Mutating a nanobody against a YcbK family protein

The target is a YcbK family protein from Negativicutes, possibly a single domain of it: MLSKYFYESELECKGYQRGNGCCNGLPADGMNVELMQKLDALREAVQRPVYVTSGYRCPIHNSKVSYATLSFHTKGMAADIYCDGMTVDELADKAVNIGFRGVERNYDMDYVHVDVRPEQYYFVHLNGADYECDGRGNII

The starting binder is a nanobody, numbered sequentially along its chain: QVQLQESGGGLVQAGGSLRLSCAASGSLSGLWIDTWYRQAPGKQREWVATMRQNGYKKYASSVEGRFTLSRDNAKNTVYLQMNSLKPEDTAVYYCNLLLGGINYWGQGTQVTVSS

In silico complex, binder last:
């Protein structure tokens, strides 16, 4: 297991399209330790499965259709997540309280992006566009 | 590589119905999320509906009660059933598949609702 609650397969790059040259693994240096510690803490706080739709994205996979939040996924410092039975706001509020410094509330696709970037940045994705927000998701 | 093909658009009178289809080709593995957007002339793209792999669904308030998502997993096809159509539903409708952190988009299908 990669951490207390997460297997390697949950965080591995999902780049299947090109086969060769697109990895199915983790970063050479592994996933960022702070990310994994905070994901475990979040898993404990919500007391239910945390589903990871995207963790590590290798540079090849990332370069094909990649936008806005891509640099932290390529560093093994980010994950896109959801929990059944929780709203985006409920999960994101928990993530903010855990201390994730990057948090996106994706209302369109009903998931939360979390990362451990150096400087805090919160935003919402709504009707196809990004808007900076405060720690409670209020657009500023 | 995943490719999406939309179909089912067309011209319909107000109060009518259409069913849009979004067929995915290629291998799907891992967790995915299906989303429909629409874009009317001169307007920004608008979120319409989203469905998770486990069947959880949510709809924009403007379409809730009139539009229904469903999926045929054997055909890798998502359907958007649109009932009680209104002129303001006129738009190009786009399907999106989020898989492995990548957004795959269809080409769009025109829906025109005449009064």
């Amino acid at each position: 297991m990669l951490s207390k609650y997460f297997y390697e397969s949950e965080l591995e790059c999902k780049g299947y399209q090109r086969g060769n040259g697109c990895c199915n693994g983790l970063p050479a240096d592994g996933m960022n330790v702070e990310l994994m510690q905070k994901l475990d803490a979040l898993r404990e706080a919500v007391q239910r499965p945390v589903y990871v739709t995207s963790g590590y994205r290798c540079p090849i996979h990332n370069s094909k259709v990649s936008y806005a939040t891509l640099s932290f996924h390529t560093k093994g410092m980010a994950a896109d997540i959801y929990c059944d039975g929780m709203t985006v706001d409920e999960l994101a509020d928990k993530a903010v309280n855990i201390g994730f410094r990057g948090v996106e509330r994706n209302y369109d696709m009903d998931y939360v992006h979390v990362d451990v970037r150096p400087e805090q940045y919160y935003f919402v994705h709504l009707n196809g566009a990004d808007y900076e927000c405060d720690g409670r998701g209020n657009i500023i | 590589q995943v490719q999406l093909q939309e179909s089912g658009g067309g011209l319909v009178q107000a109060g009518g119905s259409l069913r849009l289809s979004c067929a995915a080709s290629g291998s799907l593995s891992g967790l995915w999320i299906d989303t429909w957007y629409r874009q009317a002339p001169g307007k920004q793209r608008e979120w319409v509906a989203t469905m998770r792999q486990n069947g959880y669904k949510k709809y924009a308030s403007s379409v809730e009660g009139r539009f229904t998502l469903s999926r045929d997993n054997a055909k890798n096809t998502v359907y958007l059933q649109m009932n009680s159509l209104k002129p303001e539903d006129t738009a190009v409708y786009y399907c999106n598949l989020l898989l492995g952190g990548i957004n795959y988009w269809g080409q769009g299908t025109q829906v025109t609702v005449s009064s």

Every structure and effect reported here comes from computational prediction, not from measurement.

Trial 1. Ile33Val shortens a CDR1 side chain that rests against the target's Met109. The variant's predicted grip is far looser than before, and the starting sequence remains the working design. No reliable pose emerges, but the missing methyl group may be needed for hydrophobic contact.

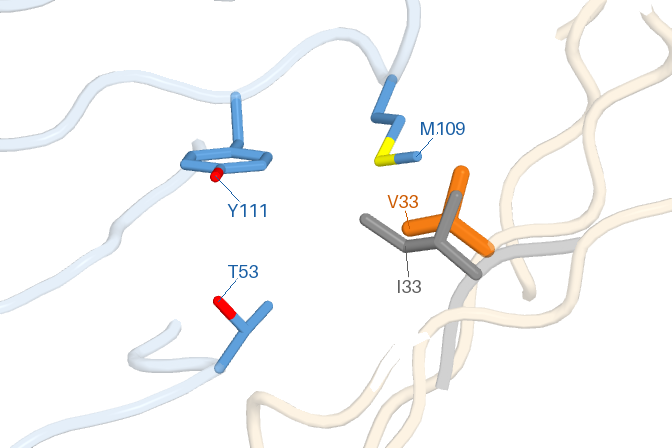
Ile33Val near Thr53, Met109 and Tyr111, with the old side chain gray, the new one orange and target residues blue. Only one of the repeated predictions is pictured each time, with dashes for its possible hydrogen bonds; the text goes by what most predictions agree on, which may be fewer bonds.

Trial 2. Ile33Val is paired with Gly100Thr in CDR3, where the glycine backbone hydrogen-bonds to the target's His61. The pair likely disfavors complex formation strongly and is dropped. The binder's placement is again uncertain. Since Ile33Val does as much alone, the threonine cannot be judged.

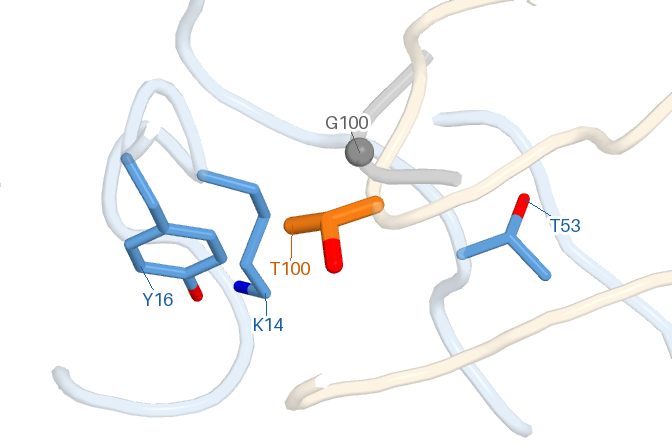
Gly100Thr, overlaid on the earlier design's pose, near the target's Lys14, Tyr16 and Thr53.

Trial 3. Asn96Phe replaces a small polar CDR3 residue lying against the target's Met109. The change is predicted to reduce affinity sharply and is discarded. No dependable complex is modelled. Aromatic rings often pair well with methionine, but this position may lack room for one.

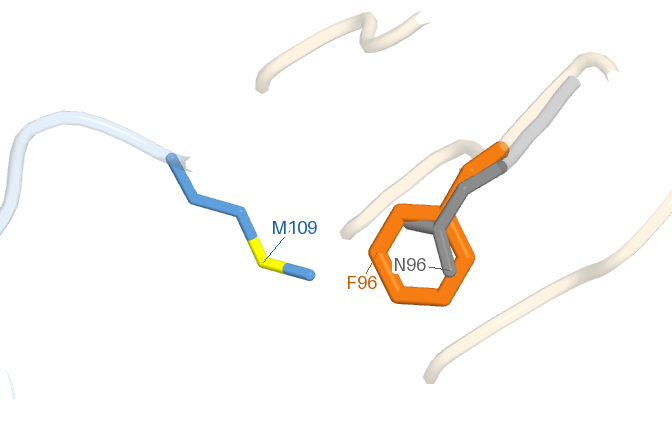
Asn96Phe beside the target's Met109.

Trial 4. Thr35Tyr alters a CDR1 residue that grazes the target's Met109, and Gly101Tyr a CDR3 residue that skims its Thr53, Ser54 and Arg57. Computationally, this binder compares very unfavorably with the working design, which stands. Its pose is unresolved. Either ring could crowd the interface, and their effects cannot be separated.

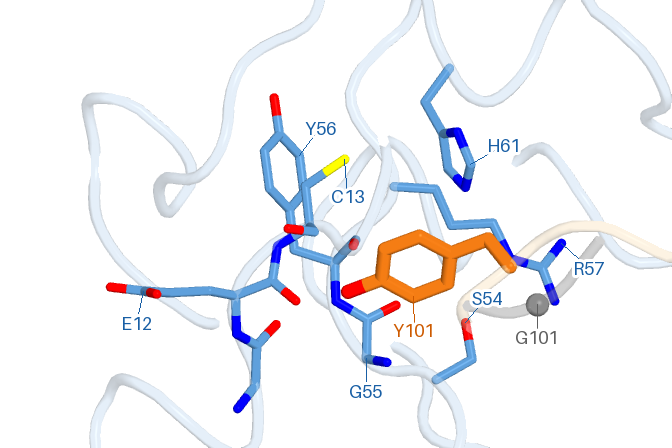
Gly101Tyr, overlaid on the earlier design's pose, near target residues including Ser54, Arg57 and His61.

Trial 5. Leu98Glu puts a negative charge in CDR3, where leucine nestles against the target's Met109 and Tyr111. The predicted association is much weaker than in the working design, so leucine stays. There is no trustworthy pose, but repulsion from the target's nearby Asp80 is a plausible cause.

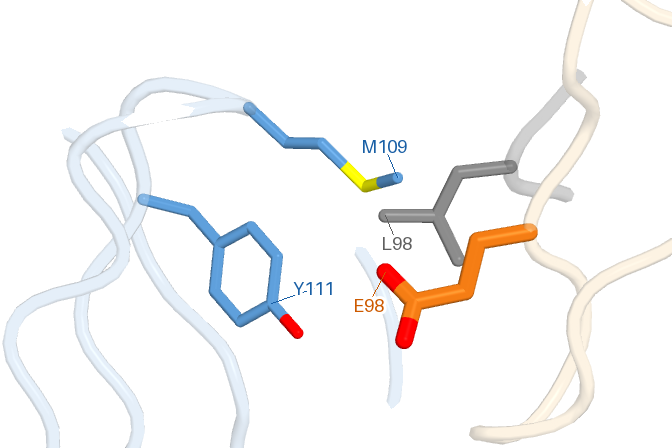
Leu98Glu near the target's Met109 and Tyr111.

Trial 6. Leu31Val trims a CDR1 residue lying on the target's strand residues Tyr51 and Thr53. The modelled grip is looser than before, and the mutation is rejected. Valine keeps both partners and adds the target's Val52 and Tyr82. The binder's Ile33 also reaches the target's Tyr82 and Tyr111, and its Arg52 bonds to the target's Cys83 backbone. These gains leave the decline unexplained.

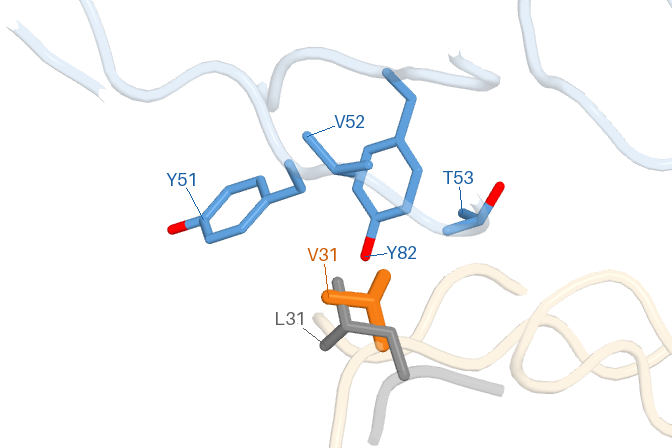
Leu31Val with the target's Tyr51, Val52, Thr53 and Tyr82.

Trial 7. Ser29Asp changes a CDR1 residue that brushes the target's Tyr16, while Ile102Ala shrinks a CDR3 residue resting on its helical His61 and Val65. Together they likely favor complex formation, and both enter the working design. Alanine retains only the Val65 contact, and aspartate lightly touches the target's Arg18. Charge attraction or reduced crowding could help, but neither mutation can be credited alone.

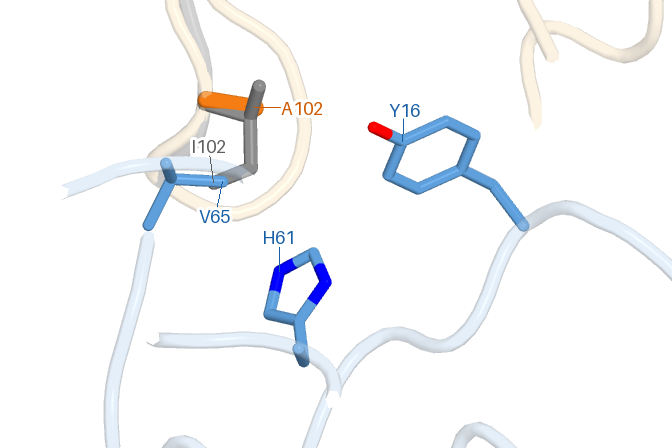
Ile102Ala near the target's Tyr16, His61 and Val65.

Trial 8. Leu98Arg introduces a positive charge at the binder's contact with the target's Met109 and Tyr111. The change is predicted to enhance affinity and is carried forward. Arginine preserves both contacts, hydrogen-bonds to Tyr111 and forms a salt bridge with the target's Asp80. Elsewhere, the binder's Lys58 settles against the target's Asp110. The new bonds apparently outweigh the like charge of the target's nearby Arg57, and a preference for positive charge also fits the glutamate result.

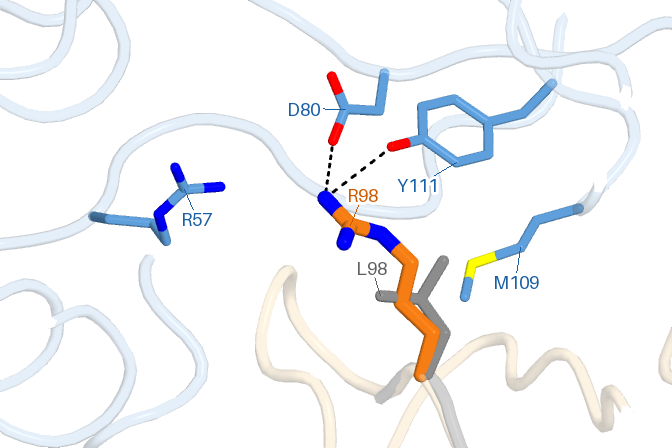
Leu98Arg among the target's Arg57, Asp80, Met109 and Tyr111.

Trial 9. Asp34Leu removes a charge from a CDR1 position with no persistent target contact. In the computed complex, this binder compares favorably with the working design and replaces it. Leucine makes no lasting contact either. However, the binder's Gln53 gains a hydrogen bond to the target's Tyr82, while its Trp47 loses packing against the target's Asn127. The benefit is probably indirect, perhaps through loop shape.

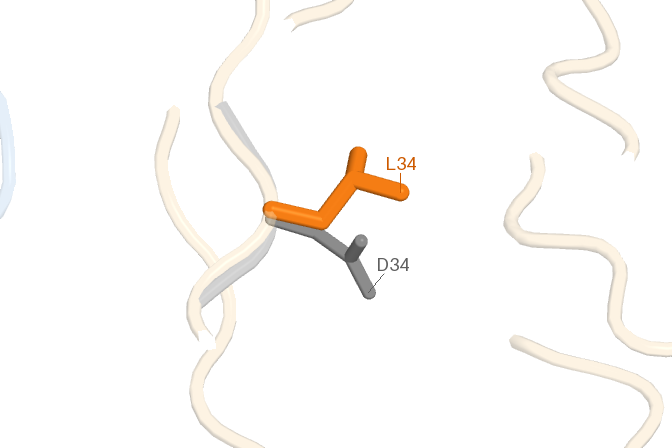
Asp34Leu, with no target residue close enough to be drawn.

Trial 10. Arg98Leu restores the original residue in place of the arginine that engages the target's Asp80, Met109 and Tyr111. The predicted association is weaker than in the working design, so arginine stays. Leucine still packs against Met109 and Tyr111 but supplies neither the salt bridge nor the hydrogen bond, supporting the inference that these give arginine its advantage.

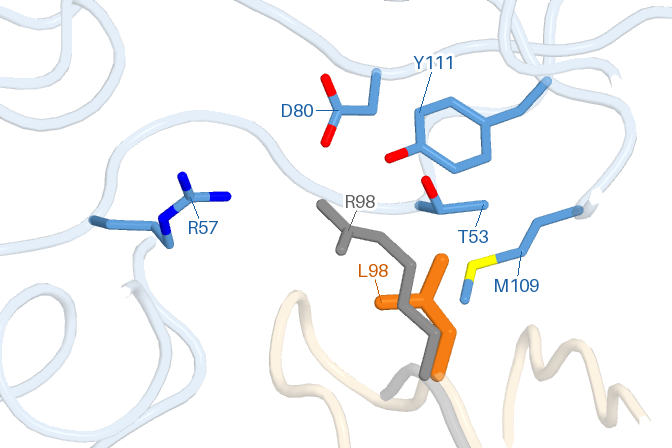
Arg98Leu near the target's Thr53, Arg57, Asp80, Met109 and Tyr111.

Trial 11. Ile33Phe enlarges the CDR1 side chain that meets the target's Met109. The predicted grip is about as tight as before, and isoleucine is retained. The ring spans the target's Thr53, Tyr82, Met109 and Tyr111, and the binder's framework residues Tyr37 and Trp47 add packing. However, the binder's Arg52 loses its salt bridge to the target's Asp110, and its Asn96 leaves Met109. Gains and losses seem to cancel.

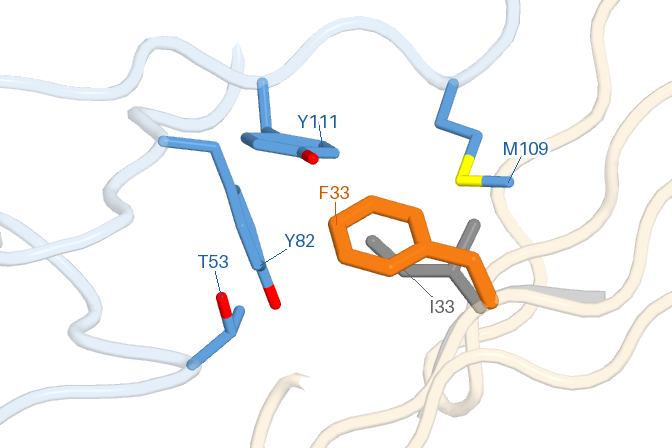
Ile33Phe with the target's Thr53, Tyr82, Met109 and Tyr111.

Trial 12. Thr50Tyr replaces a CDR2 residue that hydrogen-bonds to the backbone of the target's Asp108 and lies against Met109. The mutation likely disfavors complex formation severely and is not kept. No convincing pose is found. Tyrosine also has a hydroxyl, but probably holds it too far out to make the same bond, on a ring too bulky to fit.

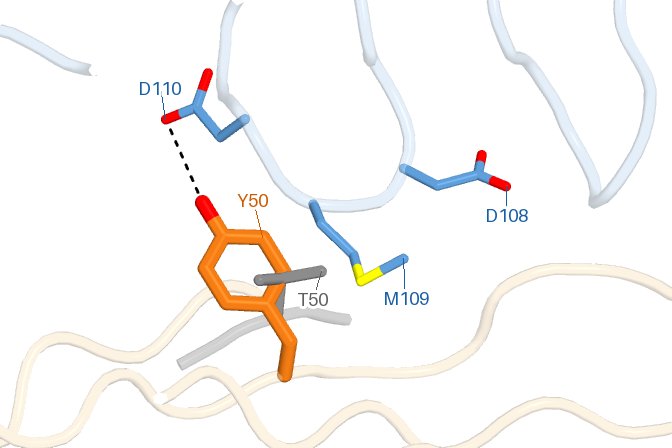
Thr50Tyr near the target's Asp108, Met109 and Asp110.

Trial 13. Arg52Ser removes a CDR2 side chain that forms salt bridges with the target's Asp84 and Asp110, bonds to the Asp110 backbone and leans on Tyr82. The change is predicted to reduce affinity greatly, so the working design stands. The complex cannot be modelled with confidence. Serine presumably lacks the reach and charge to join the two acidic loops.

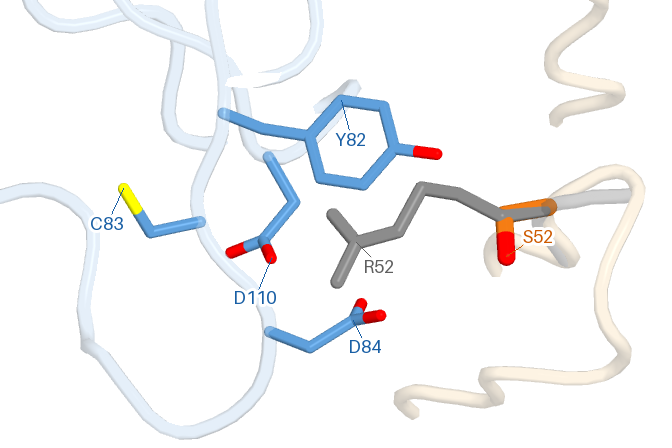
Arg52Ser, overlaid on the earlier design's pose, near the target's Tyr82, Cys83, Asp84 and Asp110.

Trial 14. Ile33Leu and Asn96Leu alter two binder residues that both touch the target's Met109. Computationally, the variant binds far less favorably than the working design and is set aside. Both leucines still meet Met109, the binder's Thr35 joins them, and Leu33 adds the target's Tyr111. The binder's Gln53 loses its bond to the target's Tyr82. These contacts hardly explain so large a drop, and either mutation could be responsible.

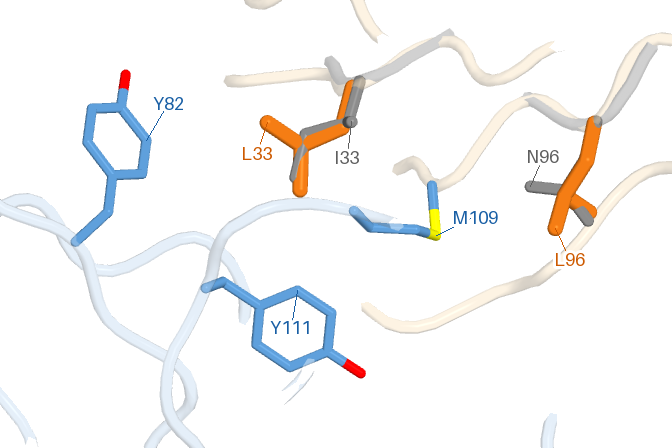
Ile33Leu and Asn96Leu near the target's Tyr82, Met109 and Tyr111.

Trial 15. Ile33Tyr places a hydroxyl-bearing ring at the same CDR1 contact with the target's Met109. The predicted association is much weaker than in the working design, which is unchanged. Tyrosine touches the target's Thr53, Met109 and Tyr111, and the binder's Trp47 regains packing on the target's Asn127. However, the binder's Arg52 loses both bonds to the target's Asp110, and its Gln53 loses the bond to Tyr82. Since phenylalanine is tolerated, the hydroxyl is the likely source of the extra disruption.

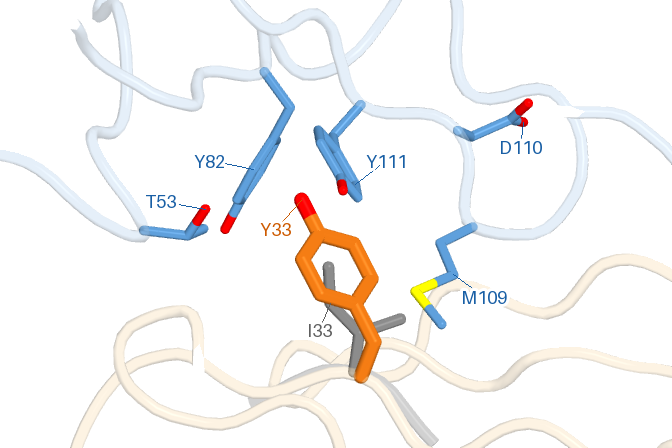
Ile33Tyr among the target's Thr53, Tyr82, Met109, Asp110 and Tyr111.

Trial 16. Asp29Leu replaces a CDR1 aspartate that by now forms a salt bridge and a backbone hydrogen bond with the target's Arg18. The modelled grip is far looser than before, and aspartate stays. Leucine only grazes the target's Gln17 and Arg18, and the binder's Gln53 again loses its bond to the target's Tyr82. The charge pairing thus appears important.

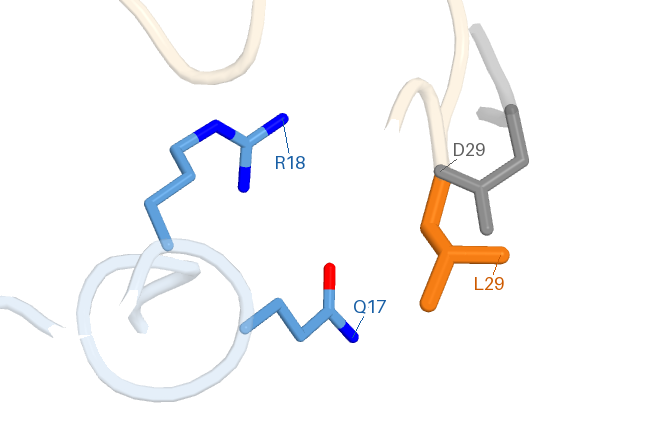
Asp29Leu near the target's Gln17 and Arg18.

The best design is that of trial 9, carrying Ser29Asp, Asp34Leu, Leu98Arg and Ile102Ala. It has a confidently modelled interface and is predicted to bind far better than the starting nanobody: QVQLQESGGGLVQAGGSLRLSCAASGSLDGLWILTWYRQAPGKQREWVATMRQNGYKKYASSVEGRFTLSRDNAKNTVYLQMNSLKPEDTAVYYCNLRLGGANYWGQGTQVTVSS

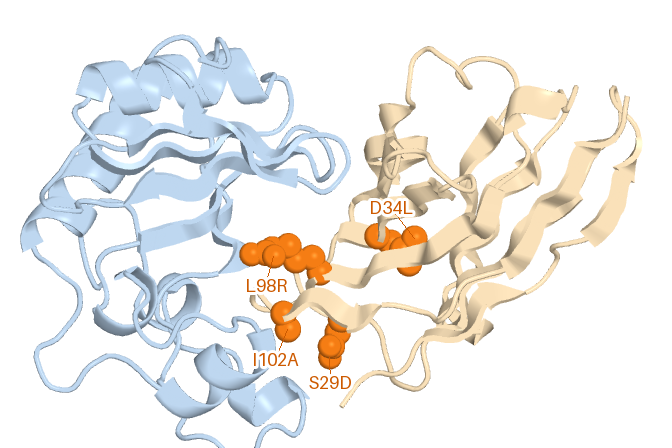
The final complex, with the target pale blue, the binder pale orange and side chains that differ from the start as orange spheres.

Against this target, the predictions favor a close fit around Met109, surrounded by complementary charges. The binder's Ile33, Thr50 and Asn96 surround that methionine, while its Tyr37, Trp47 and Thr50 hydrogen-bond to the target's Asp108. Arginine is favored at binder position 52, facing Asp84 and Asp110, and at 98, facing Asp80 and Tyr111. Aspartate at 29 suits the target's Arg18. Leucine is preferred at 31 and, apparently indirectly, at 34, while alanine is accommodated at 102.

The predictions argue against aromatic rings at binder positions 50 and 96, negative charge at 98, and removing the charge at 29 or 52. Position 33 accepts isoleucine or phenylalanine but not valine or tyrosine. Extra packing alone is a poor guide, particularly when it costs a salt bridge or hydrogen bond.